# Side-chain preferences at a nanobody interface with a DUF6916 protein

The target is a DUF6916 domain-containing protein from Skermanella, and the sequence may represent a single domain of it.

Target sequence: MTDASPDLLVTENFTPLIGQQFSIIHPEVPAEFTLRLTSTYDPSKGASHPKFRKPLTLLFRGPAEPLLLEGAYDIQTEGFGPVRLHIVPTQTPDREENGMGYHICIN

Starting nanobody: QVQLQESGGGLVQPGGSLRLSCAASGSTFGILVMGWYRQAPGKQRELVAAIAIGGGTNYADSVKGRFTISRDNAKNTVYLQMNSLKPEDTAVYYCTAIDLRELILYWGQGTQVTVSS

The two are predicted to dock like this:
Amino acid sequence: MTDASPDLLVTENFTPLIGQQFSIIHPEVPAEFTLRLTSTYDPSKGASHPKFRKPLTLLFRGPAEPLLLEGAYDIQTEGFGPVRLHIVPTQTPDREENGMGYHICIN
Amino acid sequence: QVQLQESGGGLVQPGGSLRLSCAASGSTFGILVMGWYRQAPGKQRELVAAIAIGGGTNYADSVKGRFTISRDNAKNTVYLQMNSLKPEDTAVYYCTAIDLRELILYWGQGTQVTVSS
């Protein structure tokens, strides 16, 4: 039997994934396009009101070009996926140096 | 749905070793991270170790160098090798899994580890 507790799903659960790369399955996305998980963020961390907990956020970097538009995409890596997730590009001032930023909200 | 089954707990003397196993079954396609939490009497559950699909690991400071997490992706099974056990490692150990499709942390039923002379 499985049990789920929202209070125990925290950013430290995702620490082992930092650096993990995922590919995207889409006809118009190059096969070599990957997203690399760079950090996780809990926007409710430091918030004083638990019942308004905001979703955990996974932050990624991809190539500087092409840009993925906001939408639902199938992502995968060896042993995982394909799983359809909503991906949102983020404002990325250092895009040319460090690639384009994206996020996926969890919860 | 994902089901987690732990095994390998028991009674051991200080300095001894145990190996815990956890097999995941069901719809495991979306599992990215598996790991172990533990809960000692009167304390909150704490993360012990976690391992990602790609092999990345994380350990609590209190177990680094003594515990090793590993996984067999073909069997959807994770292992926790616990060496140099101390009385303070006494706890119920819970297998966990994170499934991105359902955005939840799955828990097993737990297995008791007791370190006592």

Both chains are numbered sequentially, without an antibody numbering scheme. The target's site comprises a helical stretch from E12 to L17, hydrophobic strand residues such as F22, L85 and I106, a loop around F80, and the N-terminal segment. All structures and binding outcomes here come from computation, not measurement. Each design is built from the current lead, initially the starting nanobody, and compared with it. Substitutions are always in the binder.

## CDR1 and CDR2 along the target helix

G56S adds a small polar side chain in CDR2, where glycine only grazes target P16. For the binder in complex with the target, this is predicted to be an affinity-reducing change. Serine rests against P16, so lost contact is not the explanation; the loop may depend on glycine's backbone freedom.

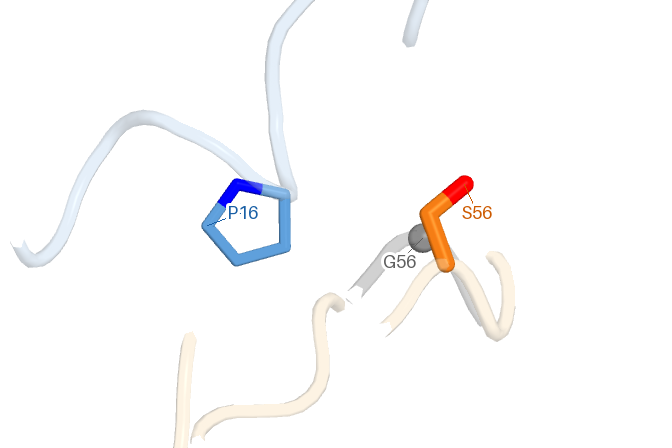
G56S beside target P16, with the old side chain in gray, the new one in orange and target residues in blue. Here and below, any dashes link polar atoms that lie close in one sampled model; the text follows the consensus of the predictions, so the two can differ.

F29T+N58S shortens two side chains. In CDR1, F29 lies against target G81 and P82 and shares a backbone hydrogen bond with G81, while N58 in CDR2 meets target T15 and P16. The pair appears inconsequential for predicted binding and is not retained. T29 keeps the hydrogen bond, S58 keeps T15, and binder A50 settles against P16. The aromatic ring seems dispensable, plausibly because a backbone bond does not need it.

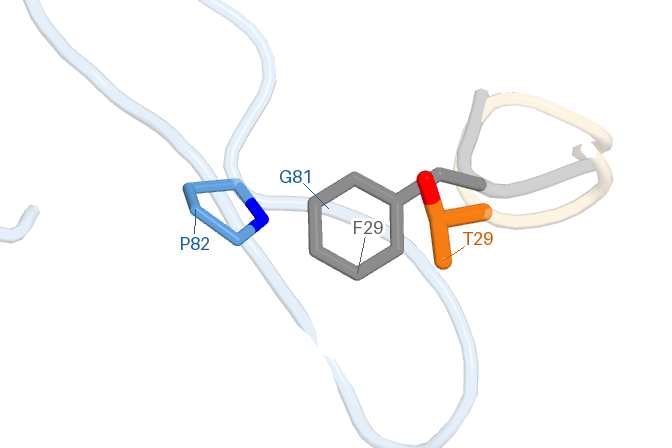
F29T with target G81 and P82.

G56F+Y106N replaces the glycine beside target P16 and a CDR3 tyrosine that has no stable target contact. The variant is expected to lose much of its affinity, and no reliable complex emerges. Since serine at 56 is already unfavorable, phenylalanine is a reasonable suspect, although Y106N may contribute.

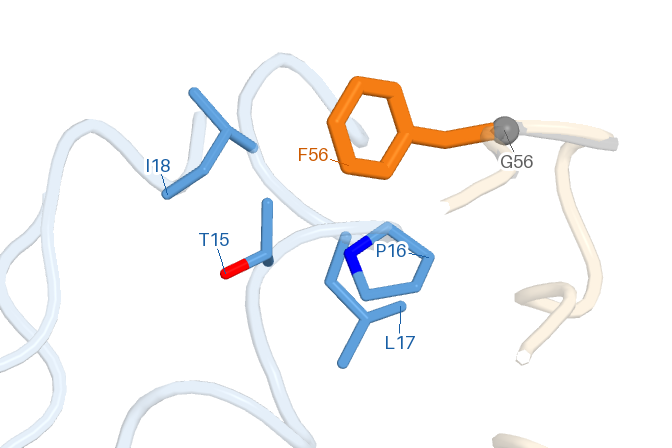
G56F laid onto the earlier design's pose, near target T15, P16, L17 and I18.

L32K+V33Y alters CDR1, where L32 nestles among target L17, F22 and F80, and V33 also meets L17. The modelled change is strongly affinity-reducing, leaving the binder's placement uncertain. Lysine would bring a charge into a hydrophobic patch, and tyrosine could crowd L17; either might be sufficient.

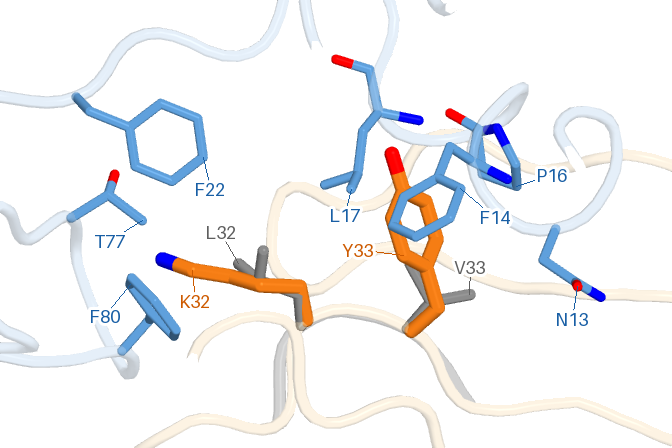
L32K+V33Y laid onto the earlier design's pose, with target residues including L17, F22 and F80.

A50L+G54D changes two CDR2 residues: A50 brushes target P16, and the backbone of G54 hydrogen-bonds to target Q20. The combination appears highly detrimental to computed binding and yields no dependable pose. Leucine may not fit against the helix, or aspartate may disturb the backbone shape that reaches Q20.

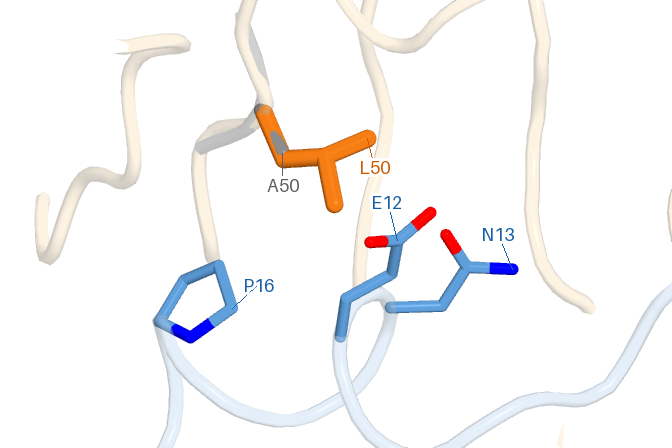
A50L near target E12, N13 and P16.

A52F+T57S also falls in CDR2, with A52 set against target P16 and L17 and T57 at the fringe of P16. The variant is predicted to lose affinity sharply, and its docking is unresolved. A ring in the space occupied by alanine's methyl group is the likelier cause, though the pair does not isolate it.

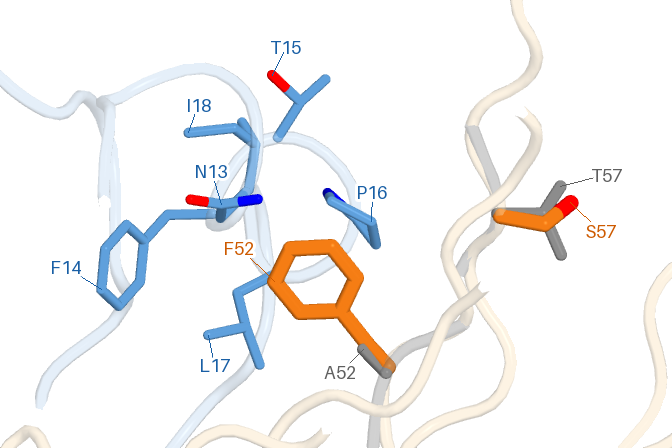
A52F+T57S laid onto the earlier design's pose, beside target N13 through I18.

## CDR3 and the flanking loops

I104V removes one carbon from a CDR3 residue that lightly touches target A4 and L9. In the modelled complex, this is an affinity-enhancing change, and the variant becomes the current lead. Valine lies against target P6, suggesting that a shorter hydrophobic side chain lets the target's N-terminal segment settle more comfortably.

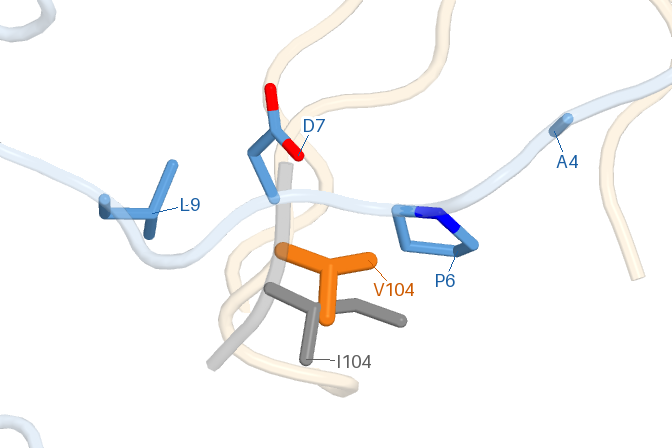
I104V with target A4, P6, D7 and L9.

F29S+L103S replaces two hydrophobic residues with serine. F29 now contacts target G81 and V83, with its backbone bond to G81 intact, and L103 in CDR3 leans on target I106. The pair appears beneficial to predicted binding and is carried forward. S29 preserves the bond, while S103 only skims target P6, L9, I106 and N107. Binder R101 gains a hydrogen bond to the backbone of target P82, and framework Q109 reaches target M1. Reduced bulk may permit closer seating, but neither substitution can be credited alone.

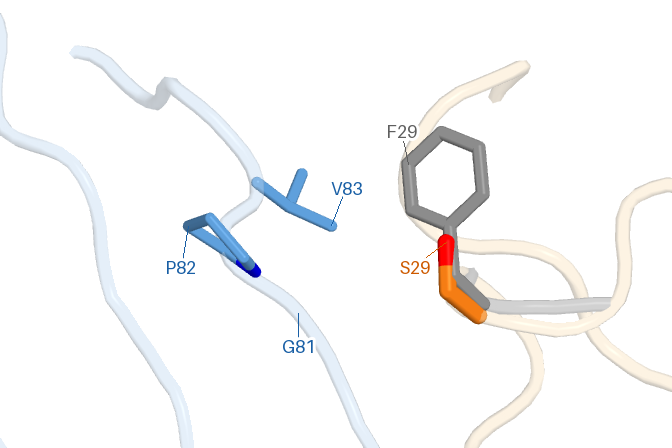
F29S with target G81, P82 and V83.

A52G+L105M combines CDR2 and CDR3 substitutions. A52 contacts target P16 and L17, whereas L105 rests on target L8 and forms a backbone hydrogen bond with target S5. The variant is predicted to gain affinity and becomes the current lead. Both new residues make only light contacts, G52 with P16 and L17, and M105 along the N-terminal segment and N13. Binder I53, however, now reaches target Q20. Removing the methyl group may bring CDR2 closer, although flexible methionine could equally account for the gain.

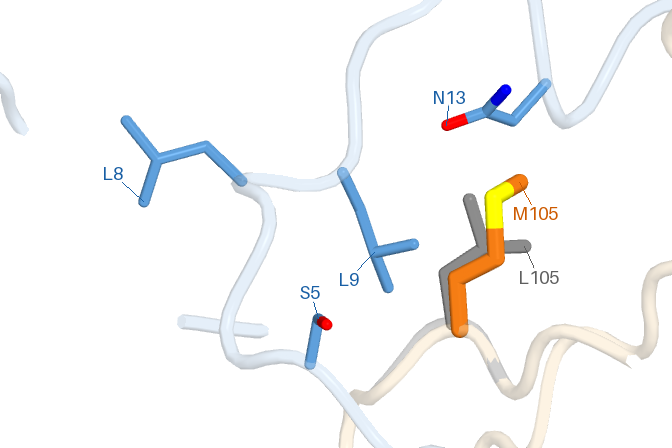
L105M with target S5, L8, L9 and N13.

N58Y+V104S changes the asparagine against target T15 and P16 and the valine, which now grazes target S5 and L9. The computed effect is affinity-reducing, so the current lead stands. Y58 extends to target E12, and framework Y37 and R45 engage target L8. Yet S104 has no persistent contact, binder L100 leaves target F80, and binder L4 releases target T2. The added peripheral contacts apparently fail to repay these losses.

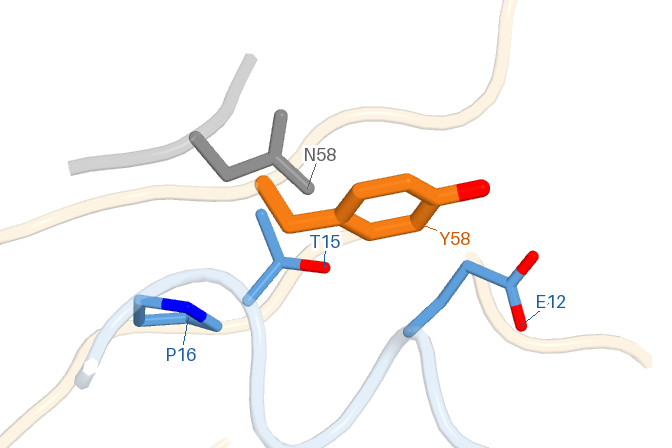
N58Y with target E12, T15 and P16.

## Around target P16 and the N-terminal segment

T57L puts a larger, nonpolar side chain at a CDR2 position only marginally in contact with target P16. It appears inconsequential for modelled binding and is not adopted. Leucine touches P16 just as faintly, so the side chain probably points largely away from the interface.

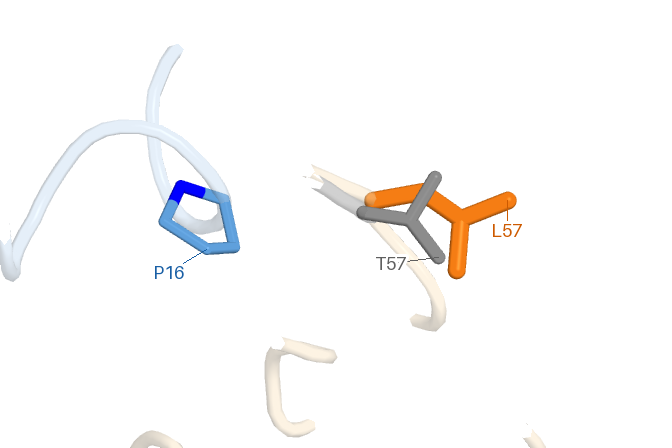
T57L beside target P16.

Y106L removes the CDR3 aromatic ring, which in the current lead lies against target T2 and A4. The variant is expected to keep the affinity of the current lead, which stays in place. Leucine covers the same residues, and framework Y37 and L47 add contact with target N13 and E12, respectively. Nonpolar bulk seems sufficient here, without a ring or hydroxyl.

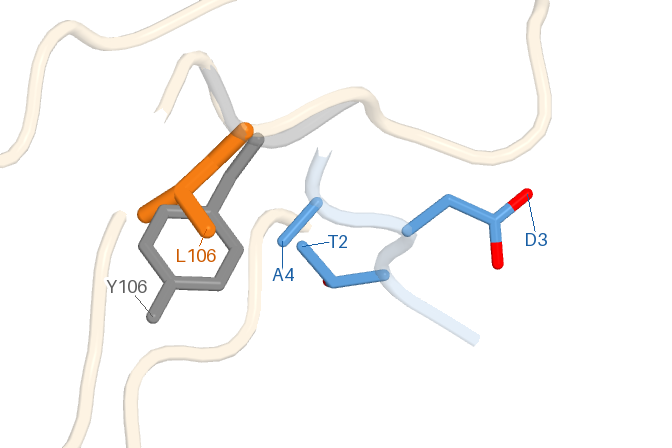
Y106L with target T2, D3 and A4.

G52M introduces a long side chain where glycine skims target P16 and L17. For the complex, this is predicted to be a severely affinity-reducing change, with no credible binding arrangement. As a lone substitution, it supports the inference from A52F+T57S: the helix leaves room for glycine or alanine but little more.

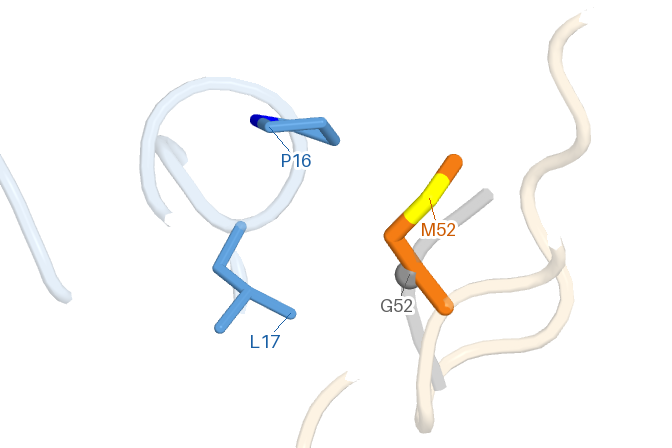
G52M with target P16 and L17.

V33N+G52E places polar groups at two positions facing the helix, where V33 contacts target L17 and G52 lightly meets P16 and L17. The pair appears very detrimental to predicted binding, and the binder cannot be placed with confidence. Glutamate probably repeats methionine's crowding while adding charge, so the separate cost of asparagine remains unknown.

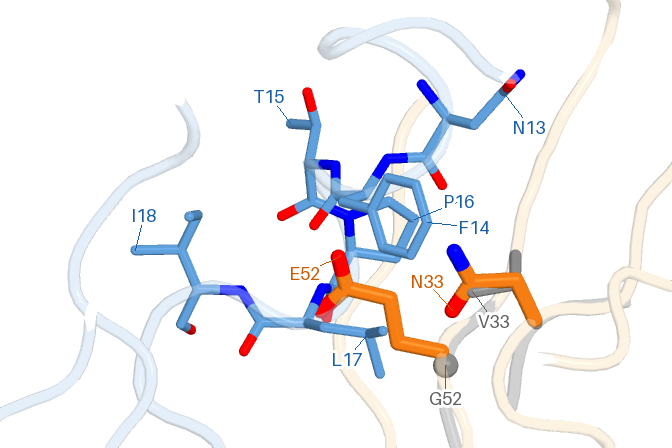
V33N+G52E laid onto the earlier design's pose, beside target N13 through I18.

I51L shifts the branch point of a CDR2 side chain that scarcely reaches target P16. Computed affinity stays near that of the current lead, and the substitution is not kept. Contact with P16 remains faint, consistent with a residue that mainly supports the nanobody's own fold.

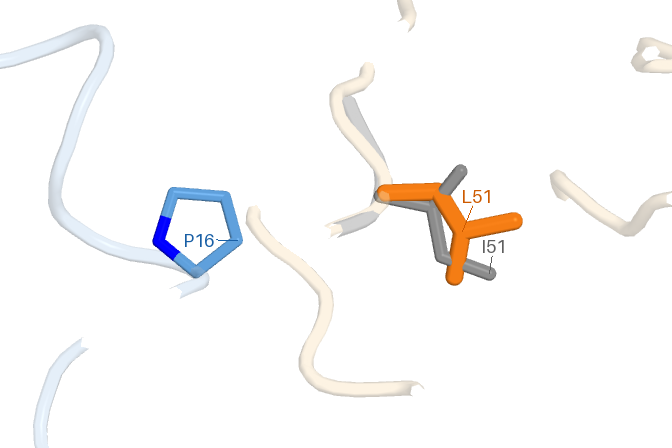
I51L beside target P16.

N58D+M105E introduces two negative charges. N58 contacts target T15 and P16, while M105 brushes target D3, A4, S5, L9 and N13. The predicted change is strongly affinity-reducing, and no trustworthy pose is found. Repulsion is plausible because target D3 and E12 are acidic, as is a penalty for placing glutamate beside L9.

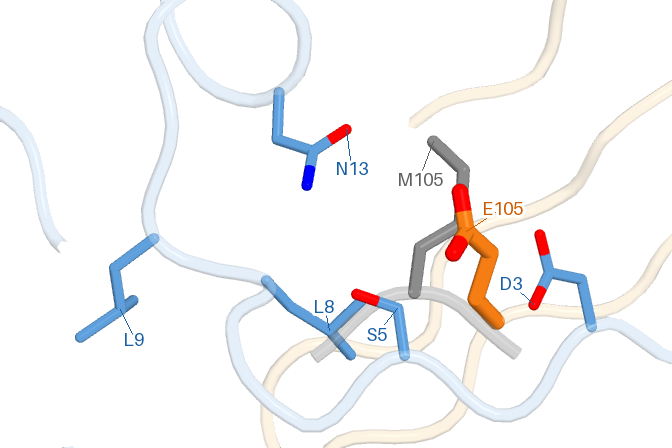
M105E with target D3, S5, L8, L9 and N13.

## The edges of the site

T57M+Y106L revisits the threonine bordering target P16 and the tyrosine over target T2 and A4. The pair appears inconsequential for computed binding, leaving the current lead unchanged. M57 hardly meets P16 and L106 retains both partners, in keeping with the tolerance each position shows separately.

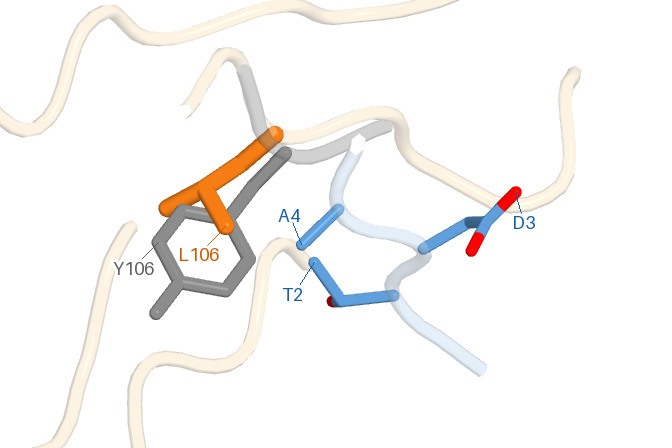
Y106L with target T2, D3 and A4.

G30L adds a branched side chain in CDR1, where glycine lightly touches target F80 and V83. The variant is predicted to suffer a large loss of affinity. Leucine does contact V83, and binder M105 presses on target L9, but framework contacts with target M1 and T2 disappear, along with the backbone bond from binder W107 to target D3. The added bulk may tilt the nanobody away from the target's N-terminus.

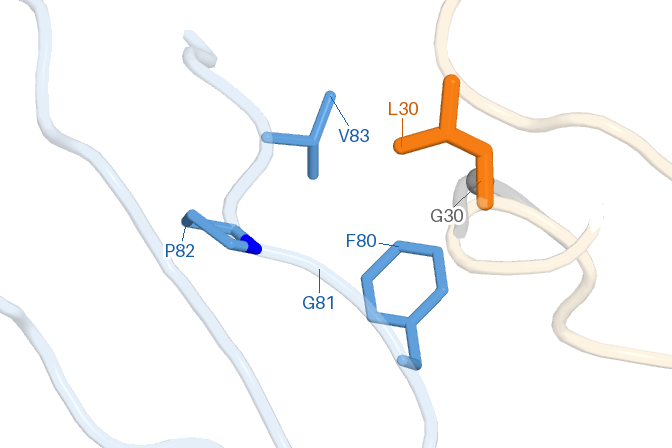
G30L with target F80, G81, P82 and V83.

## What the target favors

The best design carries F29S+A52G+L103S+I104V+L105M. Its predicted binding is far better than that of the starting nanobody, and its interface is modelled with confidence.

Final sequence: QVQLQESGGGLVQPGGSLRLSCAASGSTSGILVMGWYRQAPGKQRELVAAIGIGGGTNYADSVKGRFTISRDNAKNTVYLQMNSLKPEDTAVYYCTAIDLRESVMYWGQGTQVTVSS

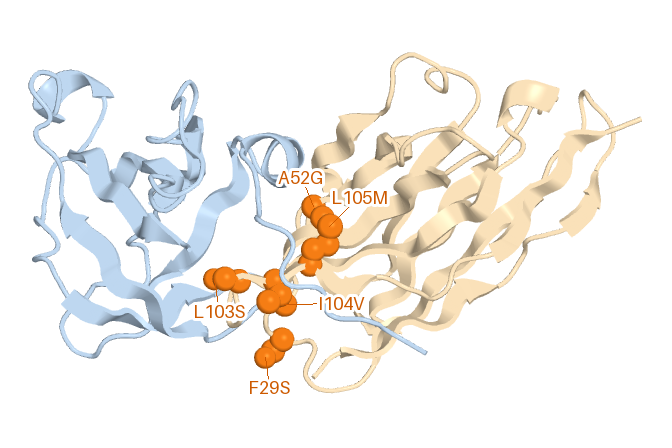
The final complex, with the target in pale blue, the binder in pale orange and side chains that differ from the start as orange spheres.

The predictions favor a hydrophobic center: binder L32 and V33 against target L17, with L32 also reaching F22 and F80; binder I98 against target L9, N13 and F14; and binder L100 against target F80, L85 and I106. Hydrogen bonds surround it, linking binder S29, Y37, G54, R101 and W107 to target G81, N13, Q20, P82 and D3, respectively, while binder L4 bonds to target T2. Most involve backbone atoms, and many of these positions are never varied, so their importance is inferred from the structure.

Elsewhere on the binder, the predictions favor small residues: glycine at 30 and 56, glycine or alanine at 52, serine at 29 and 103 as a pair, and valine at 104. Methionine at 105 is supported together with G52. Positions 51, 57 and 106 accept the nonpolar replacements examined without predicted gain. The features to avoid are added bulk against target P16, L17 or V83 and, on the weaker evidence of paired substitutions, charge in the hydrophobic center or acidic side chains facing the helix and N-terminal segment.